# Fitting a minibinder to a helical face of a DUF6933 protein

How can a binder cover exposed hydrophobic side chains while also satisfying the polar and charged groups between them? That is the problem posed by this largely helical site on a DUF6933 domain-containing protein from Rhodanobacteraceae, where phenylalanine, valine and tryptophan lie among glutamines, glutamates and arginine. Every structure and outcome here is predicted, and none comes from a binding measurement.

Target sequence: MMAAFRCTAKLLKAMKAVPVSDPQLPRNRLGEWTANLVRVSRIQLVIAVSEPTRFGVVLDAAPYVLMPERFQQMLFHALQYIGIPADAAVGEAEAMWPLELAASNSRSVLGTLNQFAEEVASAVYHGQACSARELTQRLSGTLVLSPKDIGSPADRVRERFGLPPIDWQARGQMQMPLGTLLH

Starting minibinder, 90 residues: MKAEELKKLLKEFLKEAEKRIKKDGDNVMFPVPAKDKDGNEENYAINIIKGSAKKGKENPKFDFRINIDFLKEIAPDLSEEELEKILDEL

Structure prediction before any mutation:
């Protein structure tokens, strides 16, 4: 199975990649992803956002030849972080392989991505997070209020895996981290 | 993670990948329990990827790639040379 990994023109140029014009329709749980290259201070990051859930991950941008593998790894981590069982998280990450690169095509998803870019920049500026993993963990607790049907991207992801919403009052290590970021 | 633990783990993953991987470019992902500096579990995975266009016409043997940069996250106390030795011994 595959789903399009839609890149902005800036990201495609950095990757030296030619996008496909007619990507396959998604058959995975999290659908297509939209990604952009984002500079925060002196570091270059890639932020990728699932179109239907608005779930986001943050990747180190370079080396770009390894970015597809870094995306799979971070997607697995992020899904586990919100309590998706390991087998299901592996299945979703494997479903994205090979990445089918396409041009970005949604202003709405880019709007969410830009919101996340601002939050990532703020977290780095205030010393609240500094690694791609930490930034991804932080985004997993971020609310998305536009479009209105998202709210918690993490809960939208869990729905697509047939899981109940996160117990935001409970705290675990990598599995239940989200309550502190909502205040 | 210690070198012998990592080597044993990778041998088991490679054995399973050989069963599951059918064609060049196939990618199998294996969860690895790992811990941060405070002993908390961090969820890592390793990709095993079959083959390389660099091997030429018809690959006479299945070559499997494991990206050493991802191993450094799992076993941060091992040098790149130690990781390469482990990979060579699989």

The binder meets the target mainly through two strands. On the first, M29 and P31 cover the patch around target F76 and V90. The second runs past target Q72, Q73 and Q80, while a loop and the binder's second helix reach target E69.

## Trial 1: N40K

Q: Binder N40, on the second strand, has no stable contact with the target. What happens when it becomes a positively charged lysine?

A: The calculation has no real preference, and the starting design stays. K40 finds no lasting partner either, which probably explains the tie.

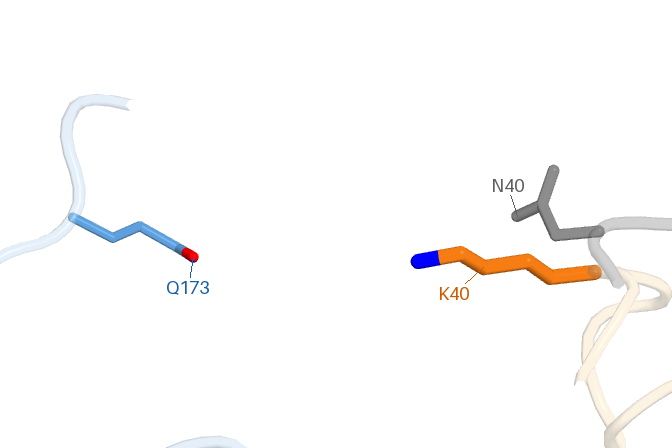
N40K is shown with target Q173, with the old side chain in gray, the new one in orange and the target in blue. Throughout, dashed lines are the polar contacts of just the one model drawn; only those that persist from model to model count as bonds in the text.

## Trial 2: N67L

Q: Binder N67 sits in a loop and rests against target L66. How does a hydrophobic leucine fare there?

A: It comes out about even and is not kept. L67 lies against target E69 instead of L66, apparently trading one contact for another of similar worth.

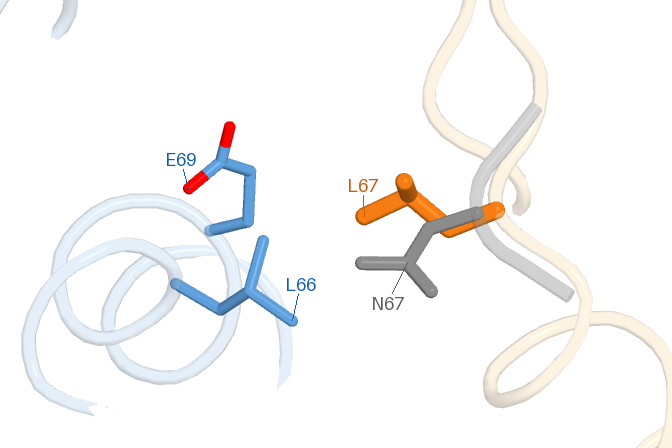
N67L is shown beside target L66 and E69.

## Trial 3: A45F

Q: Binder A45, on the second strand, touches target F76 and hydrogen-bonds through the backbone to target Q73. What does an aromatic ring do here?

A: The change is strongly disfavored by the calculation and is dropped. No reliable bound arrangement emerges, so there are no new contacts to read. The likely cause is that the ring cannot fit where a methyl group already meets the target helix.

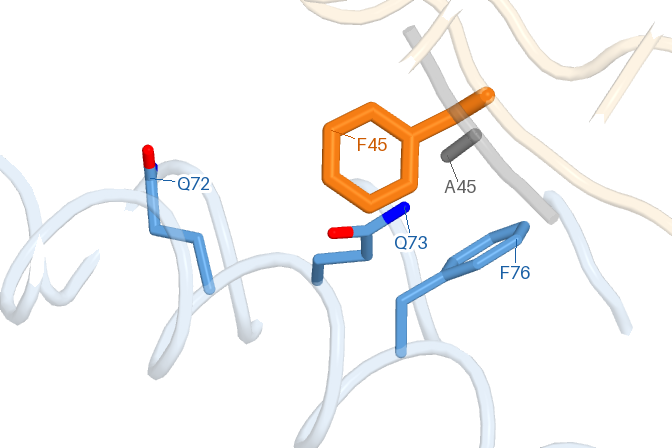
A45F is shown with target Q72, Q73 and F76.

## Trial 4: N67D

Q: Aspartate has nearly the shape of binder N67, the loop residue against target L66, but carries a negative charge. Does that matter?

A: Aspartate is disfavored, so asparagine stays. D67 only grazes target L66, and binder I49 loses contact with target W97. Since neutral leucine is tolerated, repulsion from nearby target E69 is a more plausible cause than loss of the amide.

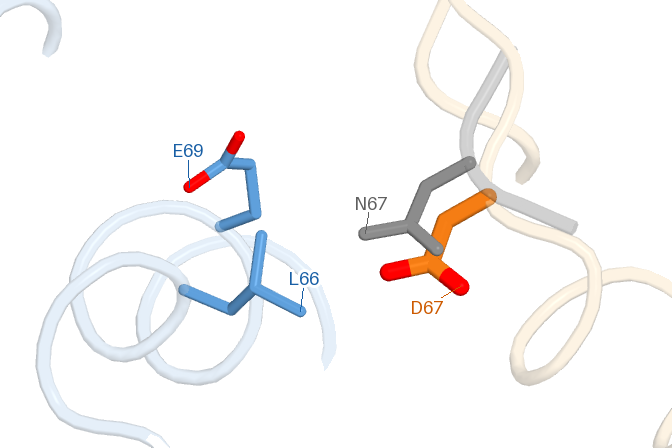
N67D appears next to target L66 and E69.

## Trial 5: A45M

Q: Binder A45 meets target Q73 and F76 with only its backbone and a methyl group. How does a long, flexible methionine compare?

A: The calculation disfavors it, and the starting design remains the best design so far. M45 keeps the backbone hydrogen bond and touches target Q72, Q73 and F76, and new hydrogen bonds appear elsewhere. However, binder M29 loses target F76 and V90, and binder Y44 loses target R133. The added bulk seems to cost its neighbors their packing.

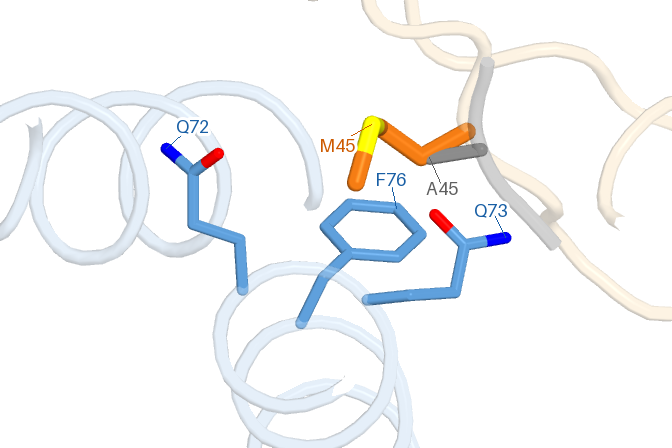
A45M is drawn with target Q72, Q73 and F76.

## Trial 6: Y44F/A45P

Q: On the second strand, binder Y44 leans on target R133, while A45 meets target Q73 and F76. What follows from removing the tyrosine's hydroxyl and turning the alanine into proline?

A: The pair is favored by the calculation and becomes the best design so far. P45 retains the backbone hydrogen bond and nestles against target Q73, F76 and H77, while F44 only brushes target H77 and R133. Binder N43 gains contact with target F76 and a hydrogen bond to target Q80.

Proline's compact ring may fill a shallow space and stiffen the backbone, and its carbonyl can still accept a hydrogen bond. Because the changes arrive together, neither can be given the credit alone.

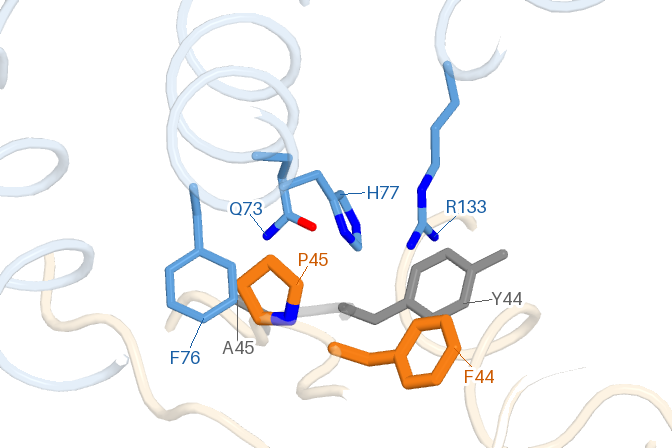
Y44F/A45P is shown with target Q73, F76, H77 and R133.

## Trial 7: V28R

Q: Binder V28, on the first strand, makes glancing contact with target E94. What is the effect of placing an arginine near that carboxylate?

A: The result is essentially unchanged, and valine is retained. R28 forms a salt bridge with target E94, but binder M29 stops packing against that same residue. The gain and the loss may cancel.

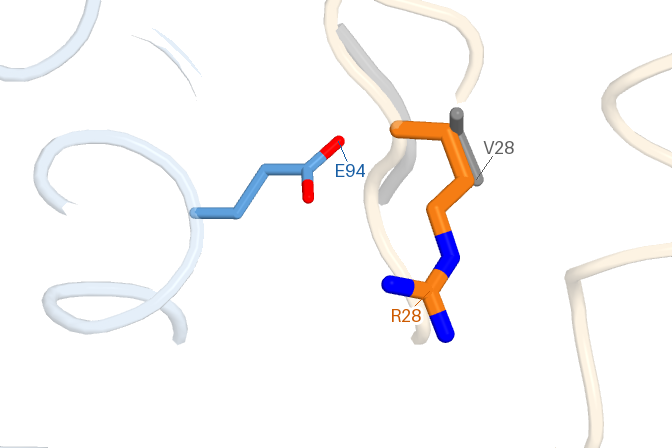
V28R is shown beside target E94.

## Trial 8: F70D

Q: Binder F70, in the second helix, lies against target E69 and Q73. How does a small, acidic aspartate compare with the ring?

A: The calculation favors aspartate, which is carried forward with Y44F/A45P. D70 hydrogen-bonds to target Q73. A polar group plausibly suits this polar stretch better than a hydrophobic ring does, and nearby target R70 may offset repulsion from target E69.

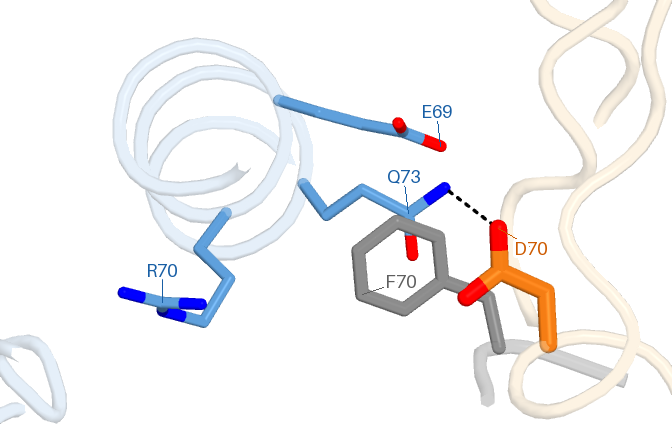
F70D appears with target E69, R70 and Q73.

## Trial 9: G25N

Q: Binder G25, on the first strand, makes a backbone hydrogen bond to target W97. Does giving it an asparagine side chain alter the outcome?

A: The change is neither favored nor disfavored, so glycine stays. N25 makes the same backbone bond, and its side chain appears to add little.

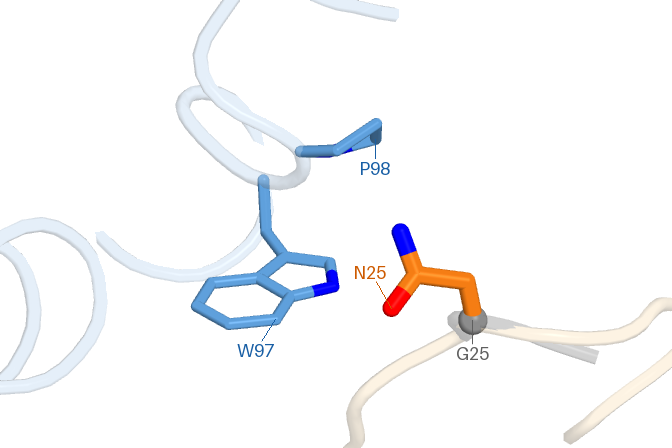
G25N is drawn with target W97 and P98.

## Trial 10: D26S

Q: Binder D26, next along the strand, just skims target W97. What happens when serine replaces it and removes the charge?

A: The two designs come out about level, and the change is not adopted. S26 is just as marginal against target W97, suggesting that neither side chain contributes much.

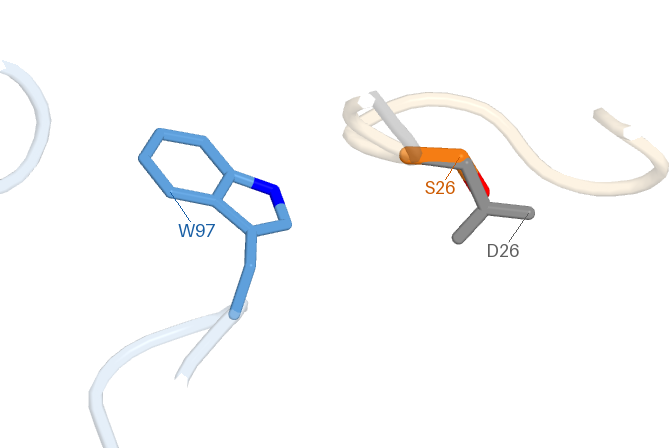
D26S is shown near target W97.

## Trial 11: P45L

Q: Binder P45 touches target Q73, F76 and H77. How does a larger, branched leucine do in its place?

A: Leucine is disfavored by the calculation, and proline stays. L45 keeps the backbone bond to target Q73 but packs only against target F76. Binder M29 loses target F76 and V90, and binder P31 also loses target F76. As with methionine, bulk here seems to lift the first strand off the hydrophobic patch.

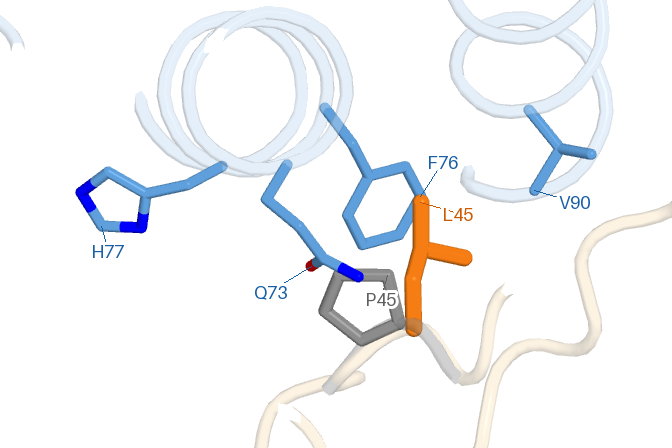
P45L is shown with target Q73, F76, H77 and V90.

## Trial 12: N27S/P45A

Q: Binder N27, on the first strand, hydrogen-bonds to target Q72 and rests on target W97, while P45 contacts target Q73, F76 and H77. What if both side chains shrink?

A: This combination is disfavored and set aside. S27 preserves both of the asparagine's contacts. A45 keeps the backbone bond and its contact with target F76 but no longer packs against target Q73 or H77, and binder P31 loses target F76. These losses point toward the missing proline, although an effect of serine cannot be excluded.

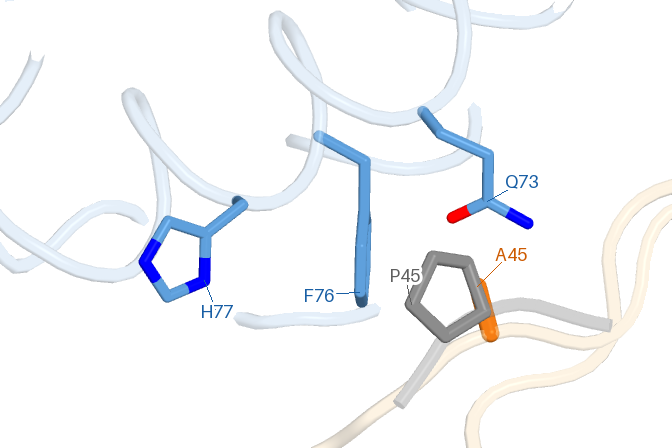
P45A is drawn with target Q73, F76 and H77.

## Trial 13: E42Q

Q: Binder E42, on the second strand, forms a salt bridge with target R133. What comes of swapping it for neutral glutamine?

A: Glutamine is favored by the calculation and joins the best design so far. Q42 only lightly touches target H77 and Q80, while binder E73, in the second helix, takes over the salt bridge to target R133. Binder D70 loses its hydrogen bond to target Q73. Removing one acid may let the arginine pair with a better-placed one, though the contacts alone do not settle the reason.

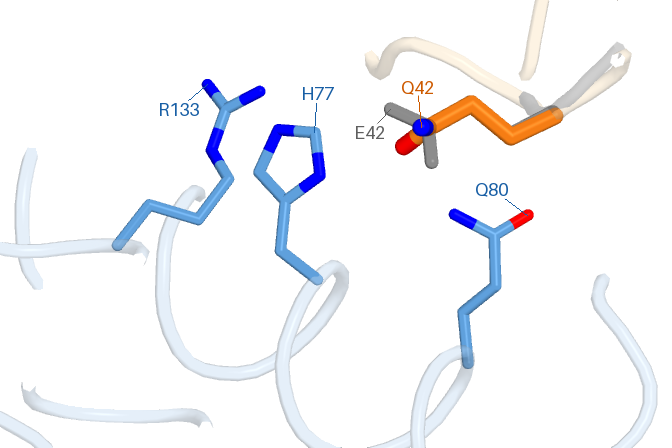
E42Q appears with target H77, Q80 and R133.

## Trial 14: A53D

Q: Binder A53 lies in a loop with no persistent target contact. Does an aspartate there make a difference?

A: The calculation is indifferent, and alanine remains. D53 also has no regular partner on the target, so its charge probably faces water.

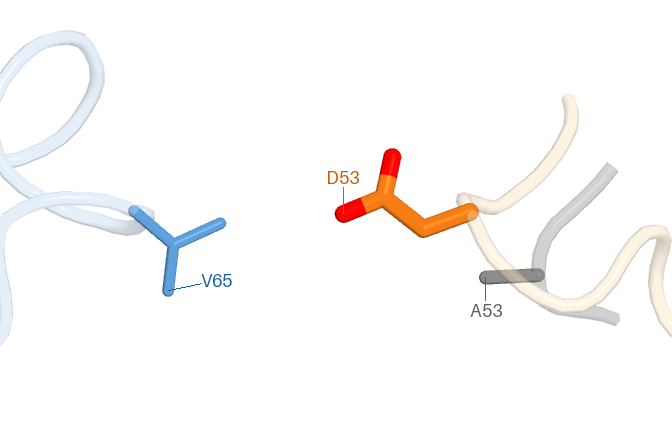
A53D is shown with target V65.

## Trial 15: N27E/R65K

Q: Binder N27 engages target Q72 and W97, and binder R65, in a loop, forms a salt bridge with target E69. What happens when the first becomes acidic and the second becomes lysine?

A: The calculation strongly disfavors the pair, which is discarded. The binder can no longer be placed on the target with confidence. Glutamate may bring unwelcome charge toward the target's acidic residues, or lysine may fail to reproduce arginine's salt bridge, but the two effects cannot be separated.

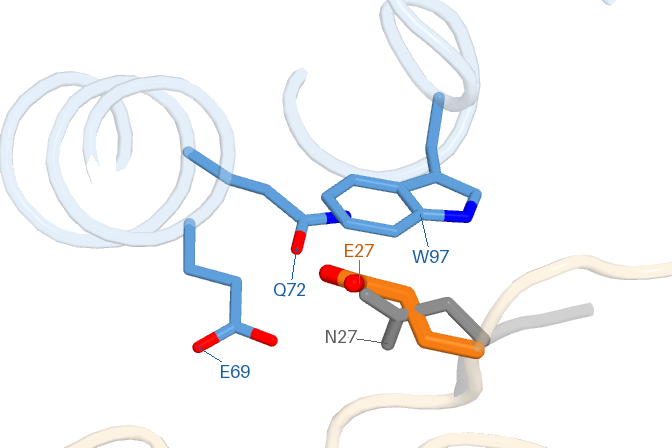
N27E is shown with target E69, Q72 and W97, with the variant laid onto the earlier design's pose.

## The design with E42Q/Y44F/A45P/F70D

The best design overall carries these four changes. It is strongly favored over the start, and its interface is predicted with confidence.

Final sequence: MKAEELKKLLKEFLKEAEKRIKKDGDNVMFPVPAKDKDGNEQNFPINIIKGSAKKGKENPKFDFRINIDDLKEIAPDLSEEELEKILDEL

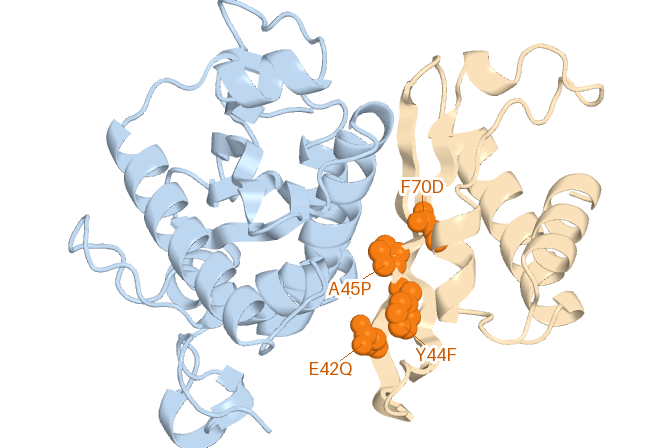
The final complex is shown with the target in pale blue, the binder in pale orange and the side chains of E42Q/Y44F/A45P/F70D as orange spheres.

## What this target wants from a binder

The predictions favor hydrophobic cover over target F76 and V90, supplied by binder M29 and P31, together with a compact residue at binder position 45. Proline does best among those tried there, in a design that also has F44 against target H77. Methionine, leucine and especially phenylalanine are disfavored at position 45.

Around this center, the favored design pairs neutral amides with glutamines: binder N27 and N47 with target Q72, and binder N43 with target Q80. Binder I49 and the backbone at G25 hold target W97, while salt bridges link binder R65 to target E69 and binder E73 to target R133. Most of these roles rest on modelled contacts rather than isolated changes, but N27E/R65K is a combination to avoid.

At the edges, the preferred charge depends on position. The calculation favors aspartate over phenylalanine at binder position 70, yet prefers a neutral side chain to an acid at binder positions 42 and 67. The changes tried at binder positions 25, 26, 28, 40 and 53 make little difference. A new contact does not by itself improve predicted binding, and it is best weighed against any packing lost around target F76.